# A Nanobody on a Greasy, Charged Helical Surface

The target is the N-terminal domain of U3 small nucleolar RNA-associated protein 6 from flowering plants (Mesangiospermae). Its binding site is built almost wholly from helices, and it poses a mixed chemical problem. Leucines offer a greasy surface, but acids, arginines and a lysine surround them, with a histidine close by. A binder must bury hydrophobic side chains while answering charges of both signs.

The binder is a nanobody, a single antibody domain that reaches the target mainly through three loops, CDR1 to CDR3. Numbering runs sequentially along each chain. The structures here are computed models, and every change in binding is likewise a prediction, not a measurement.

Target sequence: MADVVQYRLEKTLIELEDLERKGIFSRAELAEIVKKRRKFEYSLKRPSPLKQDYLTFIDYEKHLHQLRCLRARSIARELKESGTKKRLKKSVSDDAGILRILGIFRLAVMRFKGDIDLWFRYLEFCREHGHGRMKKV
Starting nanobody: QVQLAESGGGLVQPGGSLRLSCSASGGLSSIDIVGWYRQAPGKQRELVASIFTRDSTITNYADSVKGRFTISRDNVEKRVYLEMNNLKPEDTAVYYCNALESVNSYWGQGTQVTVSS

Predicted structure:
Amino acid sequence: MADVVQYRLEKTLIELEDLERKGIFSRAELAEIVKKRRKFEYSLKRPSPLKQDYLTFIDYEKHLHQLRCLRARSIARELKESGTKKRLKKSVSDDAGILRILGIFRLAVMRFKGDIDLWFRYLEFCREHGHGRMKKV
Amino acid sequence: QVQLAESGGGLVQPGGSLRLSCSASGGLSSIDIVGWYRQAPGKQRELVASIFTRDSTITNYADSVKGRFTISRDNVEKRVYLEMNNLKPEDTAVYYCNALESVNSYWGQGTQVTVSS
């Protein structure tokens, strides 16, 4: 029987391959990302995961998203200054970080339904990045 | 493994200024992002400012500190600074340096900033 955690990690391979192709993360960095995500996913599969397990995972994914955005911006700047026509294209990886964080928040609030602080954190993140996702409207 | 050291915290009156400093054990050459975070008692840790070390013109600030705080890098001393001006009581918190070395995050021990008359 296939491990559910391993199956979920494999579903993100297209996203990760896109990040490598864009030069945003190296193959070694992607291997570390997968290793850390595996540890986080297994911590959430315990019978009684802690609220902190979800928050630590969210923090990790937020840092990855920040780094992705900054490296992408730096690469785009270098392409523009060099005068090449090549541009970074929009792709599935552009939104994947935010969607992943929202998914972890949803799991957290479903586990800790009575935790008002956790619900406020989730809603605040939705407001902040819901506007960001709709920035083109 | 990166070890971070913060300095420059202390007690200051409203309207005053402080300069926080963060240094990394191996220097900044392997660090992509340095950030300053703060945590007031009973509140969540929040981002205050960040800087992309490979292009120090790329910075980010929390709305509550824009125009008052400046993050910068000193290539000679291999440090990142947070200059805090026009300090307010609501800026009182423990301030933490955070560094992203590639996809790995490291935190300093924190330095207390207290704005009180």
């Amino acid at each position: 029987m296939a491990d559910v955690v391993q199956y979920r990690l494999e579903k993100t391979l297209i996203e990760l391959e896109d990040l490598e192709r864009k030069g945003i993360f190296s193959r070694a960095e992607l291997a570390e990302i997968v290793k850390k995500r595996r540890k986080f996913e297994y911590s959430l599969k315990r019978p009684s995961p802690l609220k902190q397990d979800y928050l630590t995972f969210i923090d990790y994914e937020k840092h990855l998203h920040q780094l992705r955005c900054l490296r992408a911006r730096s690469i785009a700047r270098e392409l523009k200054e060099s005068g090449t026509k090549k541009r970074l294209k929009k792709s599935v990886s552009d939104d994947a970080g935010i969607l992943r964080i929202l998914g972890i928040f949803r799991l957290a609030v479903m586990r800790f339904k009575g935790d008002i602080d956790l619900w406020f954190r989730y809603l605040e993140f939705c407001r902040e990045h819901g506007h960001g996702r709709m920035k083109k409207v | 493994q990166v070890q971070l050291a913060e300095s420059g915290g202390g007690l200051v009156q409203p309207g005053g200024s402080l300069r926080l400093s963060c240094s990394a054990s191996g220097g900044l050459s392997s660090i992509d992002i340095v950030g300053w975070y703060r945590q007031a008692p009973g509140k969540q840790r929040e981002l205050v400012a960040s800087i992309f070390t490979r292009d120090s013109t790329i910075t980010n600030y929390a709305d509550s500190v824009k125009g008052r705080f400046t993050i910068s890098r000193d290539n000679v001393e291999k440090r990142v600074y947070l200059e805090m001006n026009n300090l307010k009581p609501e800026d009182t918190a423990v301030y933490y340096c955070n560094a992203l070395e590639s996809v790995n995050s490291y935190w300093g021990q924190g330095t207390q900033v207290t704005v009180s008359s």

In the starting model, the binder's Ile33 and Leu100 meet target leucines, Val103 sits among Phe25, Glu32, Ile33 and Leu64 of the target, and Asp32 and Asp55 form salt bridges with the target's Arg71 and Arg77. This design is the first reference; each step changes the current reference.

## 1. Leu100→Pro

Leu100, in CDR3, rests against the target's His63 and Leu67. Replacing it with proline is predicted to be strongly deleterious, and the reference stands. The model gives no reliable placement for Pro100, so its contacts cannot be read. Proline's rigidity may disfavor the loop shape needed here.

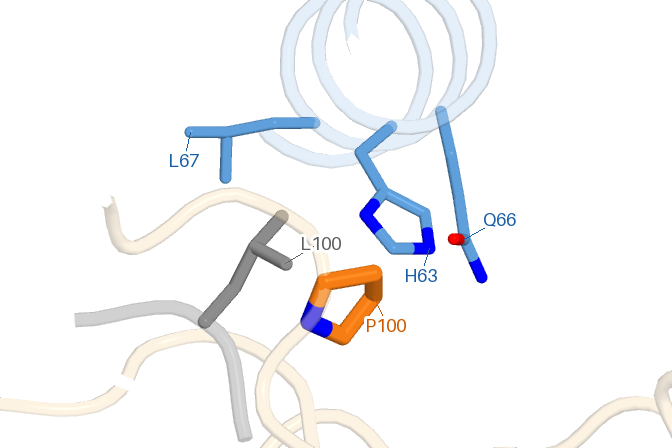
Leu100→Pro laid onto the earlier pose, with the old side chain gray, the new one orange and target residues His63, Gln66 and Leu67 blue. These views use one predicted model apiece and draw its polar contacts as dashes; the text goes by what most predictions agree on, which may be fewer bonds.

## 2. Phe52→Tyr

Phe52, in CDR2, only grazes the target's Leu70. With tyrosine, predicted affinity increases, and Tyr52 enters the reference. The new side chain lies against Leu70, Arg71 and Ser74 of the target. Binder Ile58 also gains Ser74, while Leu100 loses Leu67 and Asp32 comes uncomfortably near the target's Glu29. Tyrosine probably suits this mixed patch because it pairs an aromatic ring with a polar hydroxyl.

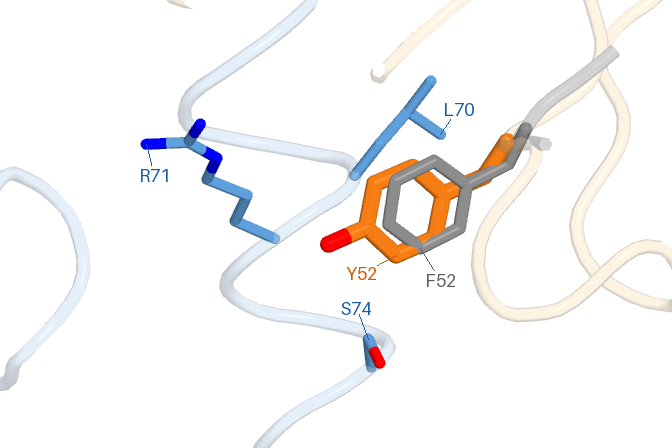
Phe52→Tyr beside target residues Leu70, Arg71 and Ser74.

## 3. Leu100→Ile

In the current reference, Leu100 touches the target's His63. Isoleucine in its place is predicted to be neutral, so leucine is kept. Ile100 meets both His63 and Leu67, and binder Asp32 no longer crowds the target's Glu29. The two side chains are alike in size and greasiness, which may explain the small effect.

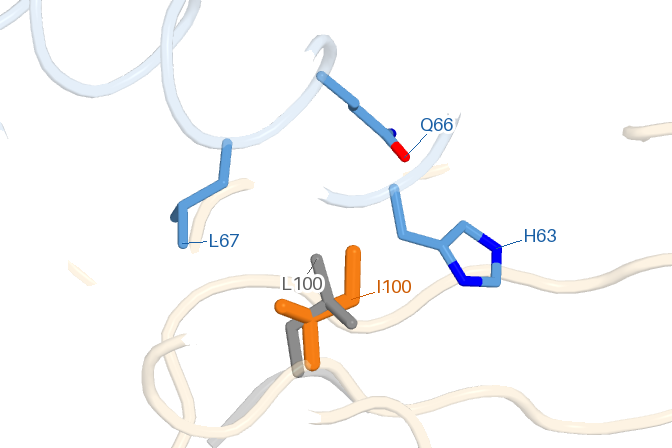
Leu100→Ile beside target residues His63, Gln66 and Leu67.

## 4. Ile58→Val

Ile58, in CDR2, lies against Arg73 and Ser74 of the target. The valine variant ranks better and becomes the reference, now carrying Tyr52 and Val58. Val58 keeps both contacts and adds Leu70, while binder Asp55 gains a hydrogen bond to the target's Ser74. A slightly smaller hydrophobic side chain may simply fit better here.

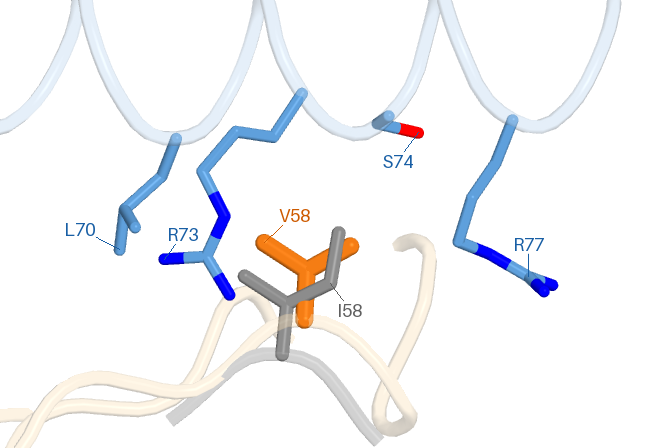
Ile58→Val beside target residues Leu70, Arg73, Ser74 and Arg77.

## 5. Leu100→Ile, in the new reference

The same mutation is now made alongside Val58; Leu100 again touches the target's His63. This time isoleucine is inferior by the score, and leucine stays. Ile100 still reaches His63 and Leu67, so the contacts do not explain the drop. The two results together suggest that isoleucine is, at best, no improvement.

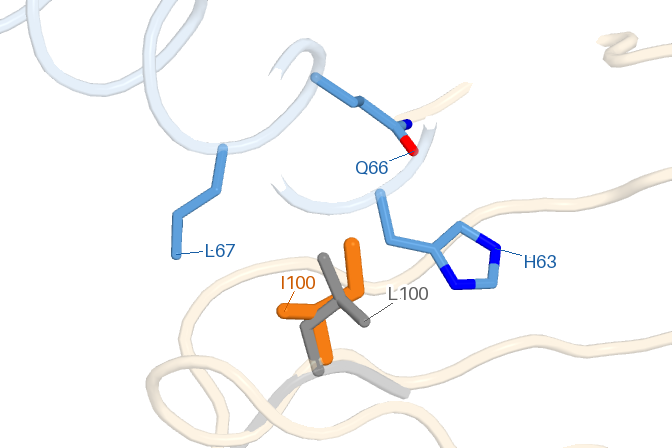
Leu100→Ile in the Val58 background, beside target residues His63, Gln66 and Leu67.

## 6. Val103→Ala

Val103, in CDR3, nestles among the target's Phe25, Glu32, Ile33 and Leu64. Predicted affinity decreases when it becomes alanine, and the mutation is dropped. Ala103 touches only Tyr60 and Leu64. Hydrogen bonds from binder Ser50 to Gln66 and from binder Ser102 to Glu29 also disappear, as does the close approach of Asp32 to Glu29. Alanine likely offers too little hydrophobic surface.

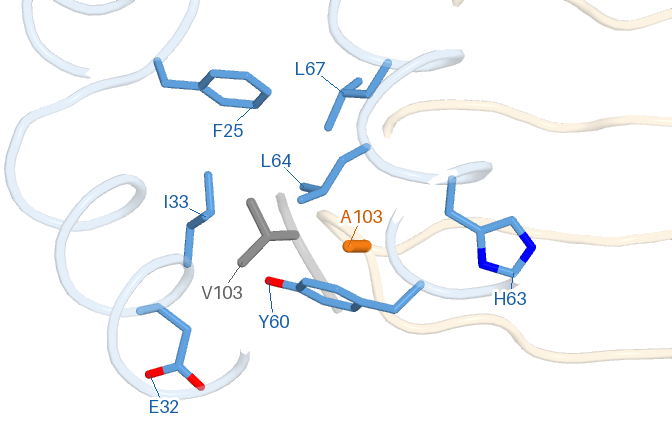
Val103→Ala beside target residues Phe25, Glu32, Ile33, Tyr60, His63, Leu64 and Leu67.

## 7. Asn104→Ser

Asn104, near the end of CDR3, lies at the margin of the target's Glu32. Serine here ranks about level with the reference, which is left unchanged. Ser104 has no lasting contact with the target. Since asparagine was doing little in this model, little seems to be lost.

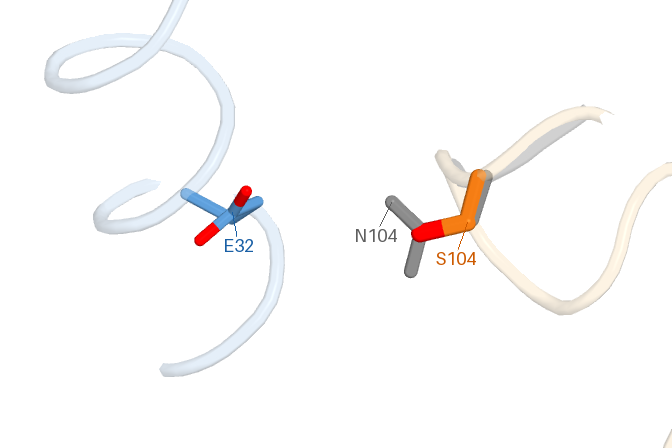
Asn104→Ser beside target residue Glu32.

## 8. Ser105→Asn

Ser105, in CDR3, touches the target's His63 and hydrogen-bonds to it. Asparagine is predicted to be severely deleterious, and serine remains. Yet Asn105 keeps both the contact and the hydrogen bond, and binder Leu100 even regains Leu67. The listed contacts therefore do not account for the loss; the larger side chain may strain a tight spot.

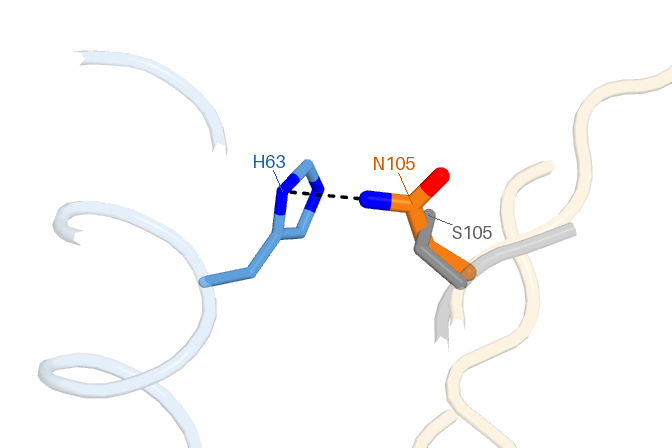
Ser105→Asn beside target residue His63.

## 9. Ser102→Asp

Ser102, in CDR3, rests on the target's Glu29 and hydrogen-bonds to it. With aspartate, predicted affinity falls steeply, so the reference holds. No dependable position emerges for Asp102. Placing a negative charge beside acidic Glu29 would be expected to cause repulsion.

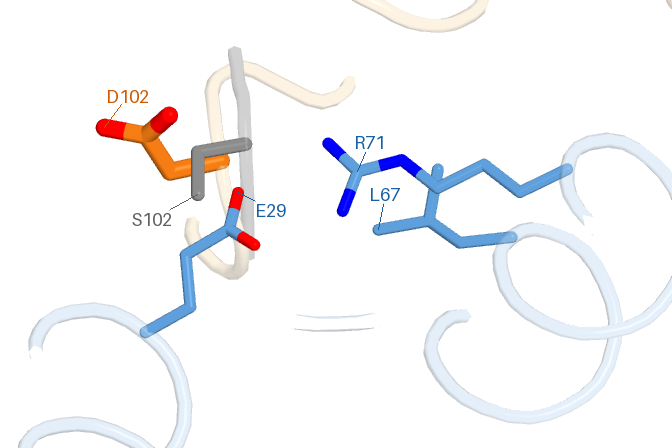
Ser102→Asp beside target residues Glu29, Leu67 and Arg71.

## 10. Leu100→His

Leu100 once more faces the target's His63. The histidine variant is far inferior by the score and is not adopted. His100 touches His63 and Gln66, so contact persists but its character changes. A polar ring is probably a poor substitute for a greasy side chain at this position.

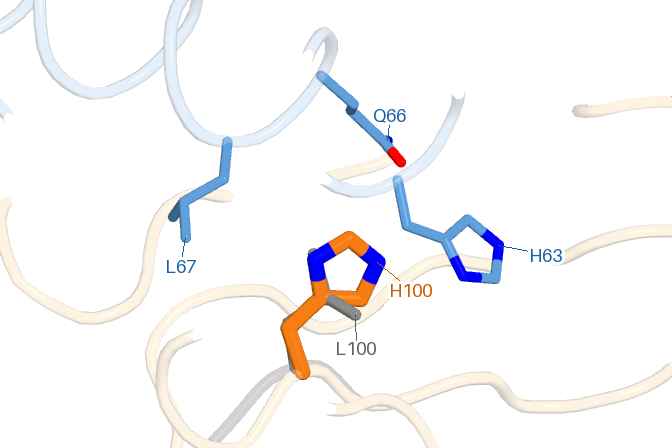
Leu100→His beside target residues His63, Gln66 and Leu67.

## 11. Ser105→Tyr

Ser105 contacts and hydrogen-bonds to the target's His63. Tyrosine makes the design rank much worse, and serine is retained. Tyr105 touches Tyr60 and His63 but loses its hydrogen bond. Elsewhere in the binder, Asn98 now hydrogen-bonds to His63, Leu100 reaches Leu67, and the backbone of Val103 hydrogen-bonds to Tyr60. Against these gains, Tyr37 loses its hydrogen bond to Gln66, Tyr52 its contact with Ser74, and Asp55 its hydrogen bond to Ser74. Tyrosine's bulk may be what disturbs the interface.

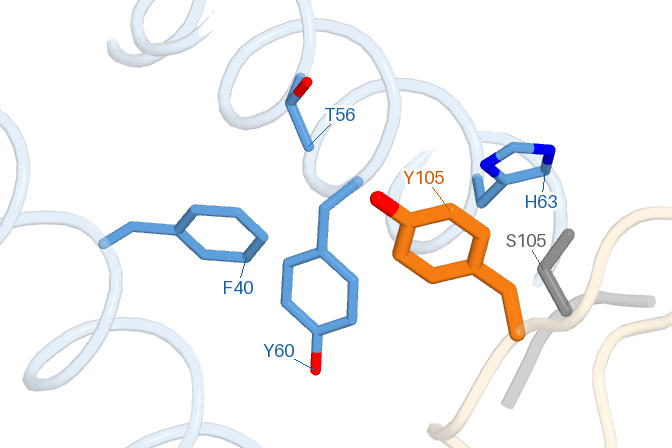
Ser105→Tyr beside target residues Phe40, Thr56, Tyr60 and His63.

## 12. Thr57→Tyr

Thr57, in CDR2, touches the target's Arg77 and hydrogen-bonds to it. Exchanging it for tyrosine is predicted to be highly deleterious, and threonine stays. Tyr57 finds no stable partner on the target, and binder Ser105 loses its packing against His63. The large ring is probably too bulky to take threonine's place.

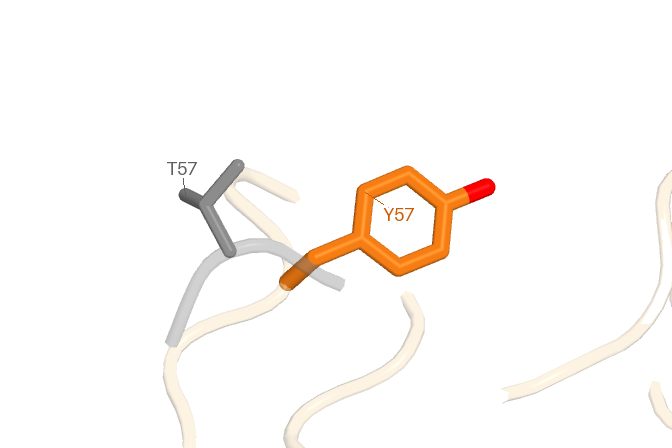
Thr57→Tyr, with the old binder laid onto the new pose and no target residue drawn.

## 13. Asn98→Ser

Asn98, in CDR3, barely reaches the target's His63. Even so, serine brings a large decrease in predicted affinity, and asparagine is kept. Ser98 makes no lasting contact, while binder Leu100 picks up Leu67. So slight a lost contact does not explain so large an effect, and the cause remains open.

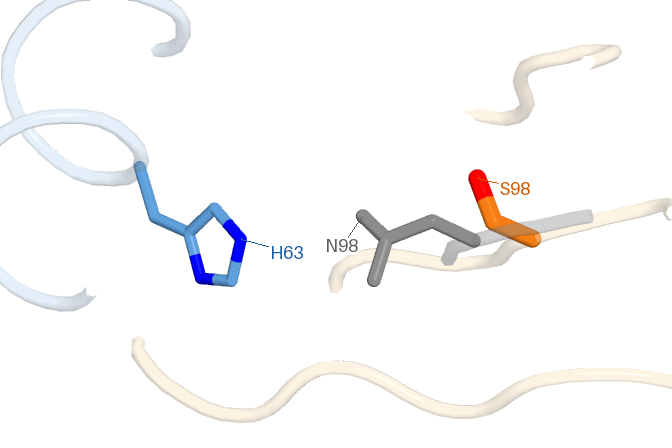
Asn98→Ser beside target residue His63.

## 14. Thr57→Asp

Thr57 again contacts and hydrogen-bonds to the target's Arg77. Aspartate ranks far below the reference and is set aside. This happens although Asp57 touches Arg77 and forms a salt bridge with it. The contacts thus fail to explain the result; a second acid close to binder Asp55 may carry its own cost.

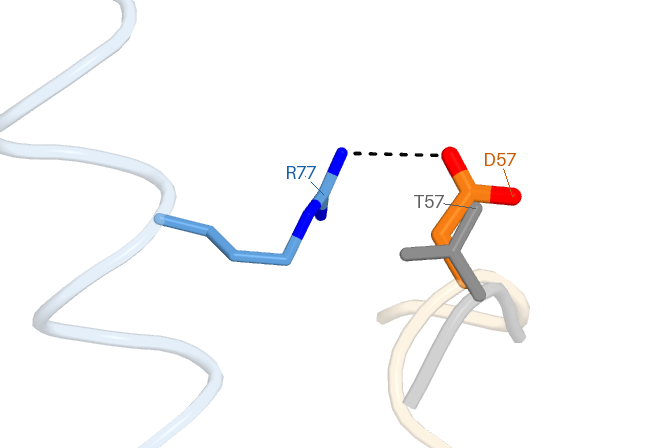
Thr57→Asp beside target residue Arg77.

## 15. Ile33→Val

Ile33, in CDR1, lies against Gln66, Leu67 and Leu70 of the target. Valine is predicted to be beneficial, and the reference now carries Val33, Tyr52 and Val58. Val33 keeps the two leucines but gives up Gln66, and binder Asp32 no longer touches Leu67. A more compact greasy side chain may sit more comfortably between the leucines, even with fewer contacts.

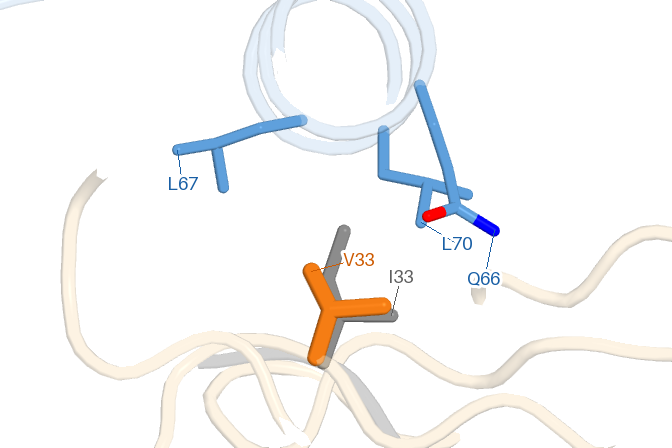
Ile33→Val beside target residues Gln66, Leu67 and Leu70.

## 16. Asn104→Thr

In this reference, Asn104 hydrogen-bonds to the target's Lys36. Threonine leaves the ranking essentially unchanged, and asparagine is kept. Thr104 makes no steady contact, so the bond to Lys36 appears to contribute little, perhaps because it lies at the edge of the interface.

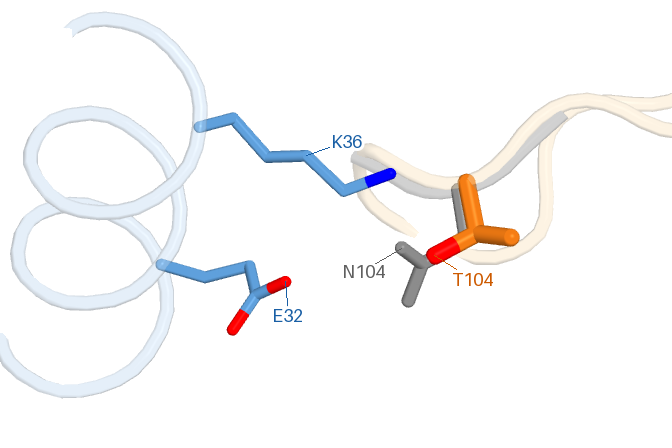
Asn104→Thr beside target residues Glu32 and Lys36.

## 17. Thr57→Ser

Thr57 hydrogen-bonds to the target's Arg77. Serine is predicted to be neutral, and the reference is unchanged. Ser57 preserves the bond, which suggests that a small hydroxyl side chain is enough and threonine's extra methyl group matters little.

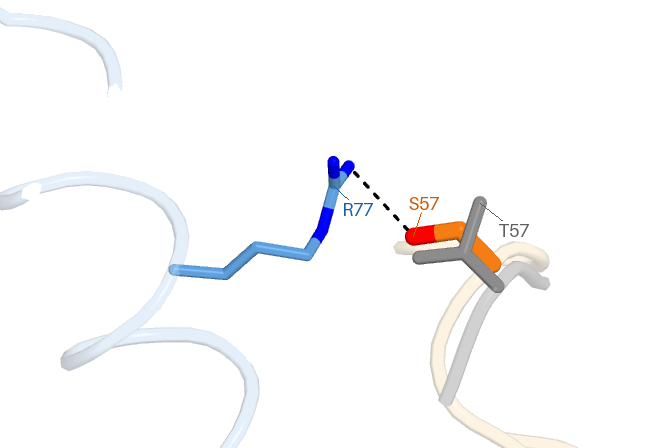
Thr57→Ser beside target residue Arg77.

## The final design

The best design combines Ile33→Val/Phe52→Tyr/Ile58→Val and ranks far better than the starting nanobody.

Final nanobody: QVQLAESGGGLVQPGGSLRLSCSASGGLSSIDVVGWYRQAPGKQRELVASIYTRDSTVTNYADSVKGRFTISRDNVEKRVYLEMNNLKPEDTAVYYCNALESVNSYWGQGTQVTVSS

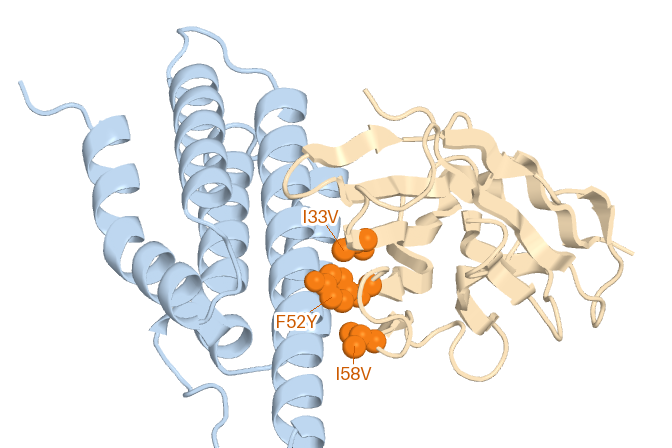
The whole final complex, with the target pale blue, the binder pale orange and the side chains that differ from the start shown as orange spheres.

## What this target wants from a binder

The predictions favor compact hydrophobic side chains against the target's leucines. Valine does better than isoleucine at positions 33 and 58, valine beats alanine at 103, and leucine is the safest choice at 100, where isoleucine is neutral or worse and proline and histidine are far worse. Position 52 favors tyrosine, which can meet Leu70, Arg71 and Ser74 together.

Around this core, small polar side chains do best. Serine is favored at 102 beside Glu29 and at 105 beside His63, while threonine and serine serve equally at 57 beside Arg77. Position 104 tolerates change. Asn98 is worth keeping, though its contacts do not show why. Asp32 and Asp55 pair with Arg71 and Arg77 in the final model, but neither was varied, so their value is untested.

What the predictions warn against is bulk at 57 and 105, and added acid at 57 and 102. The aspartate at 57 holds the broader lesson: a new salt bridge, however attractive in a model, does not guarantee better predicted binding.